Engineer: The target is a PilZ domain-containing protein: MALLEYRNCPRCGHSTWQEFTPLADADSSYWRCRDCGDRRAAKRVRIEETALLHRGRLQTATSCADVLIRDLSRDGARLCLDEDMPVALAVDQTVAFNPQLQPFGELAQYIPSVVRWIKGQEFGLLFTRPLAISSGDIRRIVKN

The starting minibinder is: SDEERQEEDDQILMHNIGAARRMMEMVQSGEAKISEKEREFFKEQFAEMKEFAKKSKDPLLKEMWSALEEQYNEFMAQ

The two are predicted to dock like this:
Amino acid sequence: MALLEYRNCPRCGHSTWQEFTPLADADSSYWRCRDCGDRRAAKRVRIEETALLHRGRLQTATSCADVLIRDLSRDGARLCLDEDMPVALAVDQTVAFNPQLQPFGELAQYIPSVVRWIKGQEFGLLFTRPLAISSGDIRRIVKN
Amino acid sequence: SDEERQEEDDQILMHNIGAARRMMEMVQSGEAKISEKEREFFKEQFAEMKEFAKKSKDPLLKEMWSALEEQYNEFMAQ
Repeated sequence: MALLEYRNCPRCGHSTWQEFTPLADADSSYWRCRDCGDRRAAKRVRIEETALLHRGRLQTATSCADVLIRDLSRDGARLCLDEDMPVALAVDQTVAFNPQLQPFGELAQYIPSVVRWIKGQEFGLLFTRPLAISSGDIRRIVKN
Repeated sequence: SDEERQEEDDQILMHNIGAARRMMEMVQSGEAKISEKEREFFKEQFAEMKEFAKKSKDPLLKEMWSALEEQYNEFMAQ
């Protein structure tokens, strides 16, 4: 099953289905618009360039939301819900979190996590498995 | 290994559930419109995702699939 996205195609000028084509050379991997066939390289975001305003994706059993990443470690994250997309969370709830950062790239990398605490619009996750990246790489993500 | 393949399949499914949710929300809000061709493609992808969901043992993914299936049925009835 191919990775899919539903997002704006610059050539079509509207949202279309797009399919990811992985290649052995990851630099040659691309997204293809199903409507016009236009190909775009898999976007790479350099970790050290981003302030703590970077967005991740959160999925619960019933909801999908963007979240702001306030803090990230190998074992967990401190996240903030966007006020425009309310999601009901509970302590001890299992969720899936995608930080959408290098080295994770555009590949699907949802981390199974447990909600450990909630304070207003902020909440903390404990990952069920540590991230497969070094602490040095994580520090680059979190620090400018 | 079979475990590594299953983990990869679960990741693709989880990603595609998010994409499907987003598409349906955008269409319902009027932010997007889909053609009959796109609607048929979505039906085909949903059927494939269902087969992947049957194979998964991840409890969260099973719950996400049940919720998506309900949303899909409502969406396609419109």

Analyst: All the structures and binding effects discussed here are computed, and none has been measured.

Engineer: If we make L60→R in the binder, do we lose affinity?

Analyst: Yes, predicted affinity falls. L60, on helix 3, rests against the target's A61, T94, V95 and A96. That small, largely nonpolar patch probably suits a charged side chain poorly, though the mutant has no reliable pose to confirm this. The starting design remains the baseline.

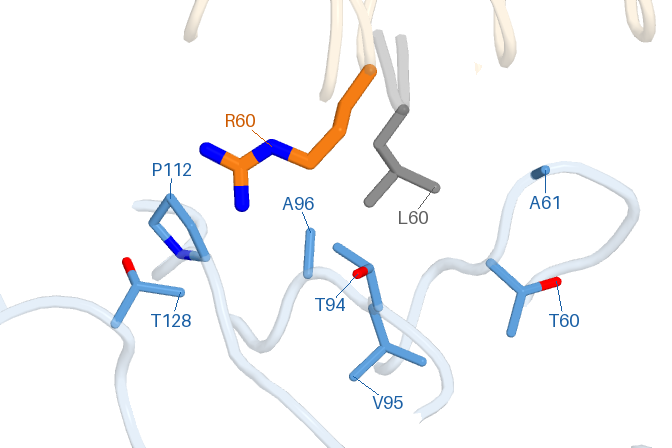
L60→R near target A61 and T94 to A96, with the old side chain gray, the new one orange and target residues blue. Each close-up shows one of several predicted models, with close polar atoms joined by dashes; a bond that most other predictions lack is treated as absent in the text.

Engineer: Is M14→N something I'd regret ordering?

Analyst: Probably; predicted binding gets worse. M14, on helix 1, lies against target A96 and Y110 while its backbone hydrogen-bonds to target Q59. The mutant's placement is uncertain, but a short, polar asparagine is unlikely to replace methionine's hydrophobic packing.

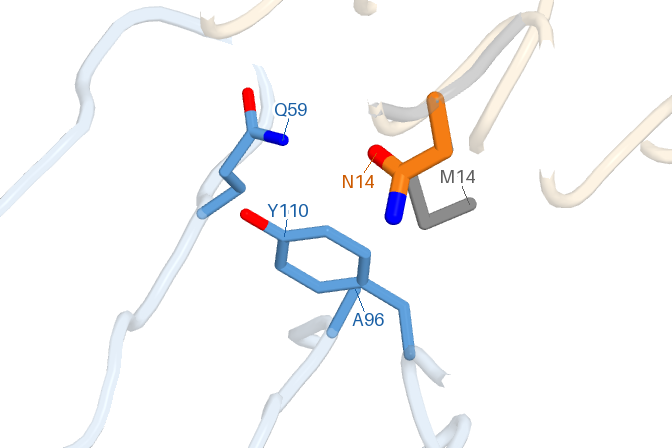
M14→N laid onto the earlier design's pose, beside target Q59, A96 and Y110.

Engineer: Could I17→T boost binding?

Analyst: No, modelled binding stays about level. Either side chain at this helix 1 position only grazes target Q59. Elsewhere, binder E48 gains a hydrogen bond to the backbone of target M1, while binder L13 leaves M1 and binder R21 loses its bond to Q59. I17 stays.

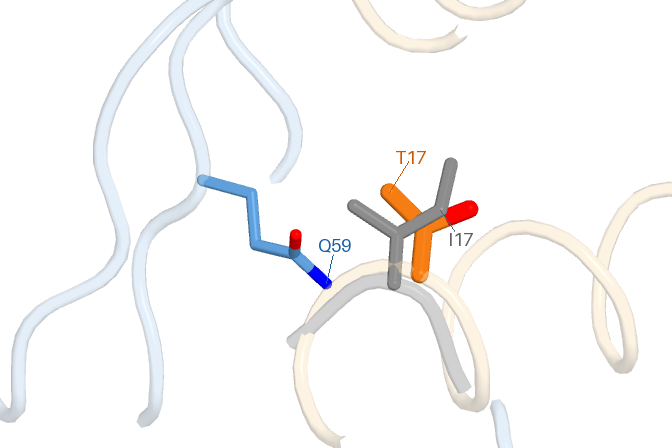
I17→T beside target Q59.

Engineer: How does L13→V + L60→K stack up against the baseline?

Analyst: Behind it in predicted binding. Binder L13 normally touches target M1, and binder L60 covers the patch around target V95. Another positive charge at 60 may be the problem, but with two substitutions and no dependable pose, neither can be singled out.

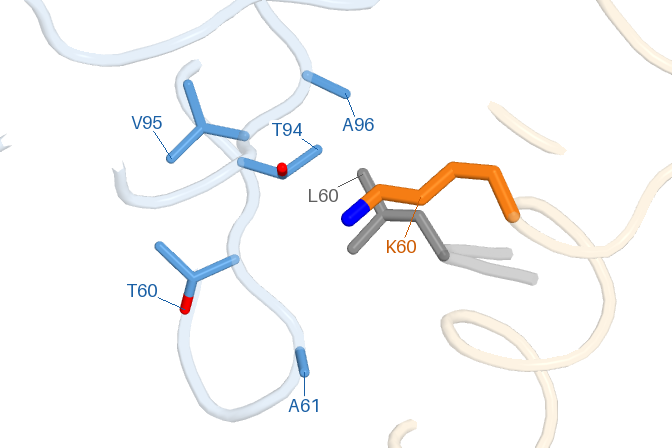
L60→K near target T60, A61 and T94 to A96.

Engineer: Does F41→R + L60→F make a better or a worse binder?

Analyst: Neither; it is predicted to be comparable, so the baseline stands. On helix 2, F41 packs with target L4, W17 and R34, whereas arginine forms a salt bridge to target D35. Phenylalanine at 60 keeps target A61, T94 and V95 and exchanges A96 for T60. That fits a preference for hydrophobic residues there, although the two substitutions could offset each other.

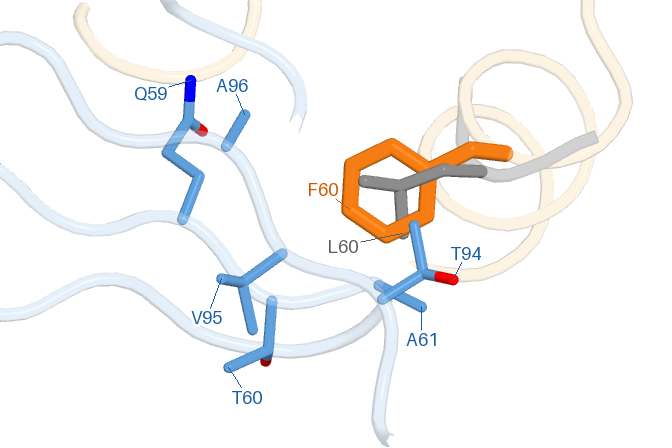
L60→F near target T60, A61 and T94 to A96.

Engineer: Does M14→R compromise recognition of the target?

Analyst: Yes, predicted binding is weaker, and the new contacts cannot be assigned with confidence. Arginine has the length that asparagine lacks, yet both fall behind, suggesting that target A96 and Y110 need a nonpolar partner.

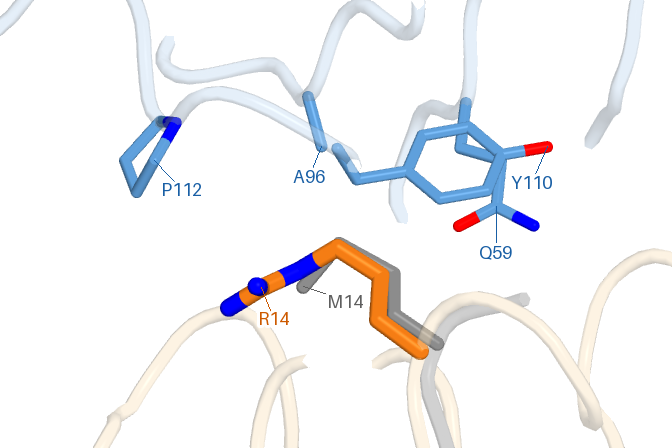
M14→R beside target Q59, A96, Y110 and P112.

Engineer: If we make K33→R, do we lose affinity?

Analyst: No, computed affinity is about the same. This binder loop residue keeps its charge and only brushes target Y6 either way. Binder E48 picks up a hydrogen bond to the backbone of target M1 without evident benefit, and K33 stays.

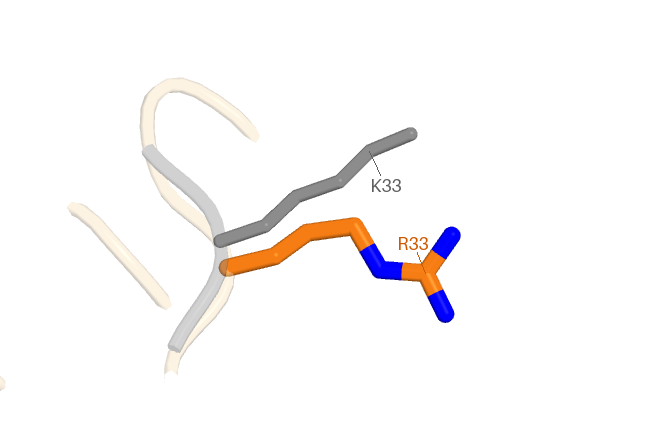
K33→R, with no target residue close enough to be drawn.

Engineer: Would I regret ordering M26→H + F42→S?

Analyst: No, predicted binding improves greatly, and this becomes the baseline. On helix 1, histidine preserves methionine's contact with target Y6. On helix 2, serine replaces phenylalanine's packing against target W17 with a hydrogen bond, so a small polar partner may suit that indole. Binder H15 gains target Y110, R21 gains target C64, and E48 bonds to target M1, although H15 gives up its bonds to target L4 and E5. Neither substitution can take the credit alone.

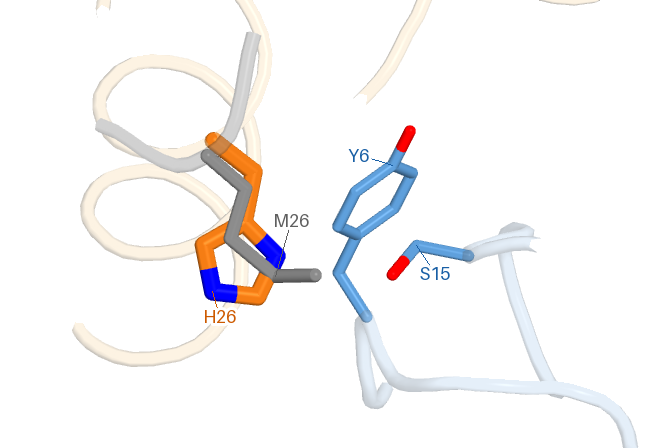
M26→H beside target Y6 and S15.

Engineer: Could A19→V strengthen binding further?

Analyst: No, it is expected to reduce binding sharply. A19, on helix 1, fits against target L4 and E5. Valine also reaches target Y6 and W17, but binder R22 loses its salt bridge to E5, and the new contacts with target Y110 and C64 disappear. The branched side chain probably nudges the helix out of a close fit.

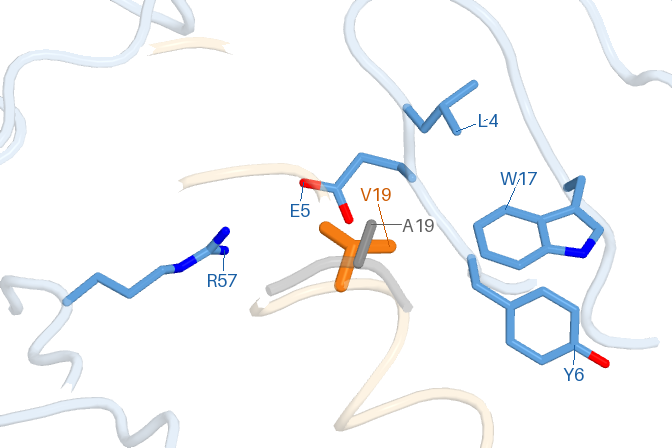
A19→V among target L4, E5, Y6, W17 and R57.

Engineer: How does E38→T compare with the baseline?

Analyst: Roughly level in the predictions, so it is not carried forward. E38, on helix 2, sits near the like charge of target D35. Threonine hydrogen-bonds to D35 and touches target W17. That looks favorable, but binder A19 and A32 lose target L4 and Y6 respectively, which may cancel the benefit.

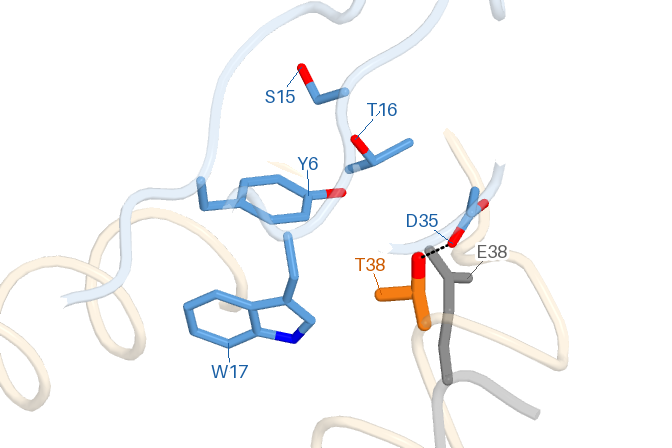
E38→T near target T16, W17 and D35.

Engineer: Is A19→V + R21→A a better or a worse binder?

Analyst: A much worse one, as modelled, with no trustworthy pose. From helix 1, R21 hydrogen-bonds to target Q59 and to the backbone of target T60, A61 and S63. Alanine's side chain can do none of that. Still, A19→V is very damaging alone, so this mutant does not isolate arginine's contribution.

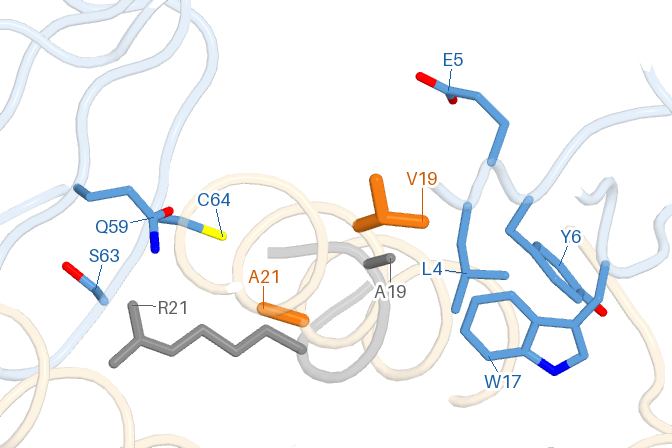
A19→V + R21→A near target L4, E5, W17, Q59 and S63.

Engineer: Does M23→I compromise recognition?

Analyst: Yes, computed binding declines. Both side chains reach from helix 1 to target Y6 and W17, so those contacts do not explain it. Branching near the backbone may alter the fit, since binder A19, A32 and E48 lose contacts with target L4, Y6 and M1 respectively.

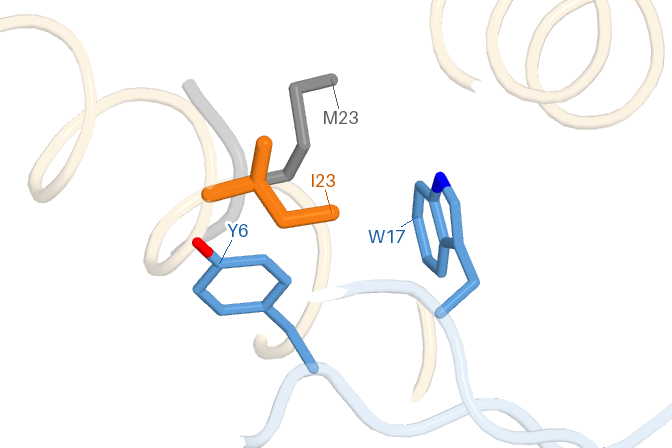
M23→I beside target Y6 and W17.

Engineer: If we make G18→V + Q71→L, do we lose affinity?

Analyst: Yes, predicted affinity falls steeply. The backbone of G18, on helix 1, hydrogen-bonds to target Q59. Valine instead meets target C64 and Y110, and binder M14 and R21 also lose their bonds to Q59. Position 71, on helix 3, makes no consistent contact in either design. Crowding at 18 is therefore the likelier cause, though it is not tested alone.

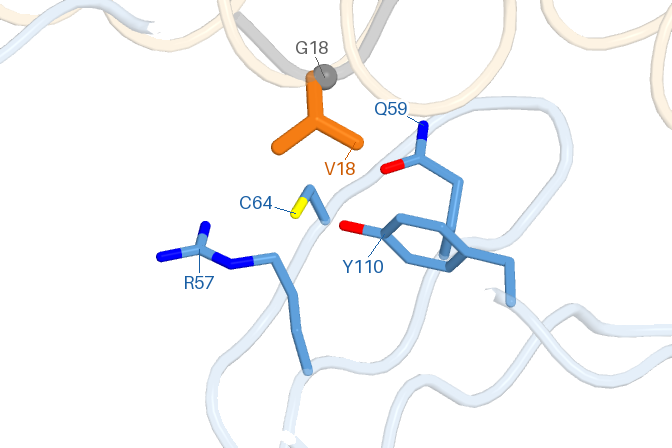
G18→V among target R57, Q59, C64 and Y110.

Engineer: Is M14→R + R21→P an order I'd regret?

Analyst: Probably; predicted binding is far worse, and the pose is uncertain. The mutant gives up methionine's packing with target A96 and Y110, along with arginine's bonds to the target loop at T60 to S63. Proline may also distort helix 1.

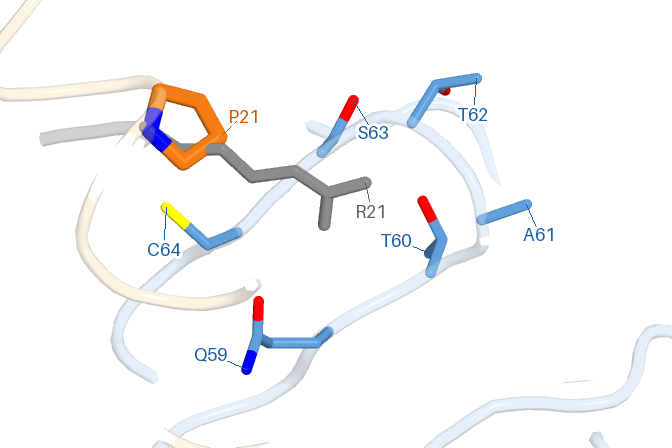
R21→P laid onto the earlier design's pose, beside target Q59 to C64.

Engineer: Could I12→K + L13→V boost binding?

Analyst: No, it is predicted to reduce binding. Both helix 1 positions still touch target M1, and lysine adds target L3. However, binder E48 loses its bond to M1, and binder E63 leaves target A61. Poorer hydrophobic cover for M1 is plausible, but either substitution could be responsible.

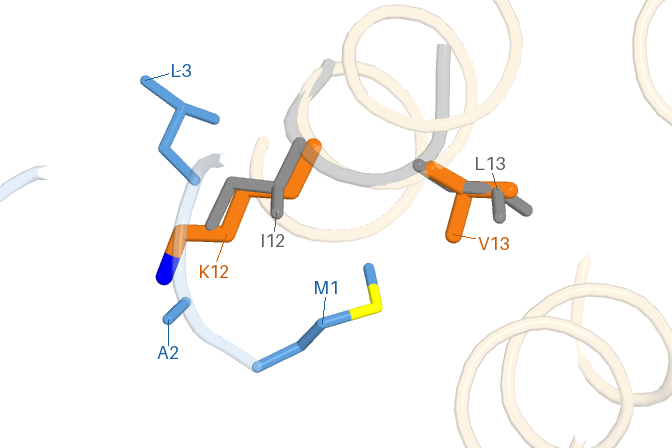
I12→K + L13→V beside target M1, A2 and L3.

Engineer: How does E25→Q stack up against the baseline?

Analyst: Ahead of it in predicted binding, so Q25 joins H26 and S42 in the baseline. On helix 1, glutamate just skims target M85, and glutamine just skims target C64. Binder R22 gains packing against target R57. Removing a nearby negative charge may let R22 settle differently, but these contacts explain the gain only weakly.

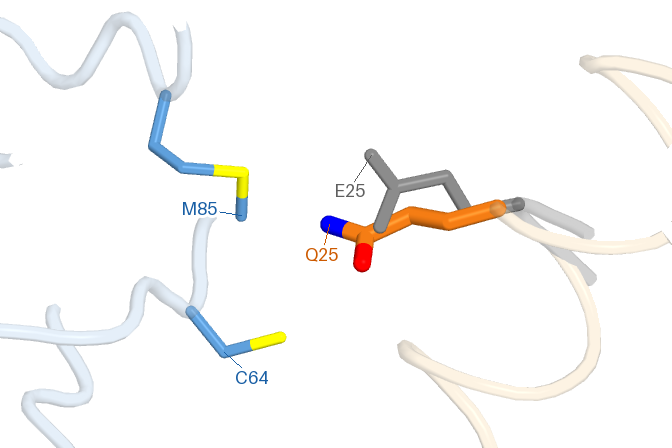
E25→Q near target C64 and M85.

Engineer: Does E38→I + M64→D give a better or a worse binder?

Analyst: A far worse one, by prediction, with no clear bound arrangement. Binder E38 lies against target W17, and M64, on helix 3, against target Q59 and A61. Burying a short, charged aspartate in methionine's place could be costly. Position 38 tolerates threonine, but that does not clear isoleucine.

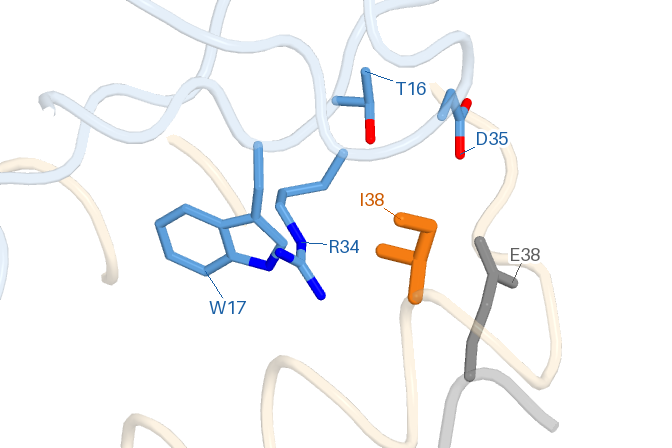
E38→I near target T16, W17, R34 and D35.

Engineer: Does R21→Q compromise recognition?

Analyst: Yes, predicted binding suffers severely. Glutamine retains only a contact with target S63, losing the hydrogen bonds to target Q59 and the loop backbone. Binder G18 loses its bond to Q59 too. This single substitution suggests that the loop needs arginine's reach and multiple hydrogen-bond donors.

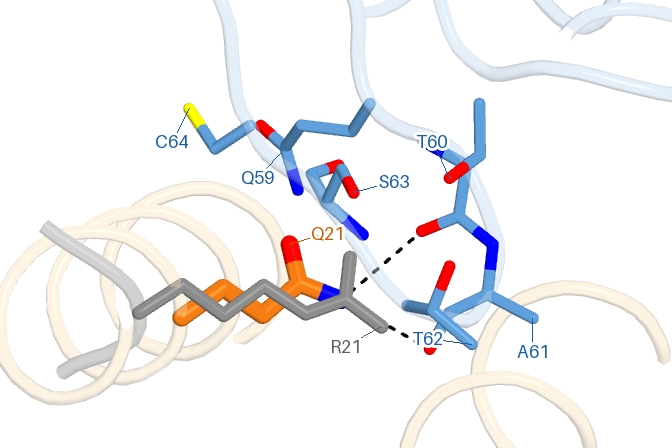
R21→Q beside target Q59 to C64.

Engineer: If we make A20→M + M64→H, do we lose affinity?

Analyst: Yes, modelled affinity drops a long way. On helix 1, methionine packs against target W17, which A20 hardly reaches. Histidine at 64 keeps target Q59 and A61 and adds a bond to the backbone of target T60. Yet binder R21 loses its bonds to target Q59 and S63 and its contact with C64. Disturbing that network may outweigh the additions, whichever substitution causes it.

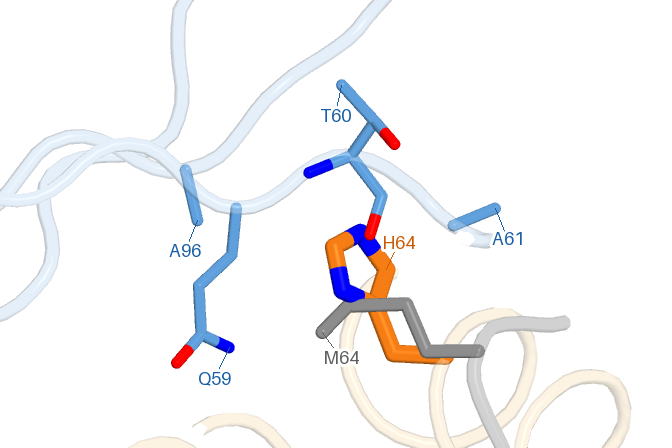
M64→H beside target Q59, T60, A61 and A96.

Engineer: Which design is best overall?

Analyst: The one carrying E25→Q + M26→H + F42→S, which is predicted to bind far better than the start. Its confidently modelled interface also shows binder H26 hydrogen-bonding to target S15. Its sequence is: SDEERQEEDDQILMHNIGAARRMMQHVQSGEAKISEKEREFSKEQFAEMKEFAKKSKDPLLKEMWSALEEQYNEFMAQ

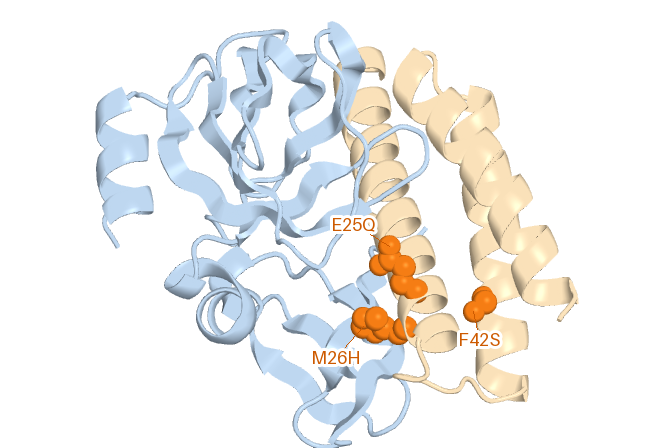
The final complex, with the target pale blue, the binder pale orange and side chains that differ from the start as orange spheres.

Engineer: What does this target want from a binder?

Analyst: The predictions favor a closely seated helix 1, with R21 bonding to target Q59 and the following loop, and small residues at binder positions 18 and 19. Around these they favor hydrophobic packing: M14 against target A96 and Y110, M23 against target Y6 and W17, and probably I12 and L13 against target M1. On helix 3, they support leucine or possibly phenylalanine at 60, and keeping M64, though that position is never changed alone. Polar residues are favored as the H26 and S42 pair, facing target Y6 and W17, and as neutral Q25 at the edge.

Binder positions 17, 33 and 38 show some tolerance. The predictions argue against charge at 14 or 60, a short polar residue at 14, β-branched residues at 18, 19 or 23, and any added contact that comes at the expense of R21's hydrogen bonds.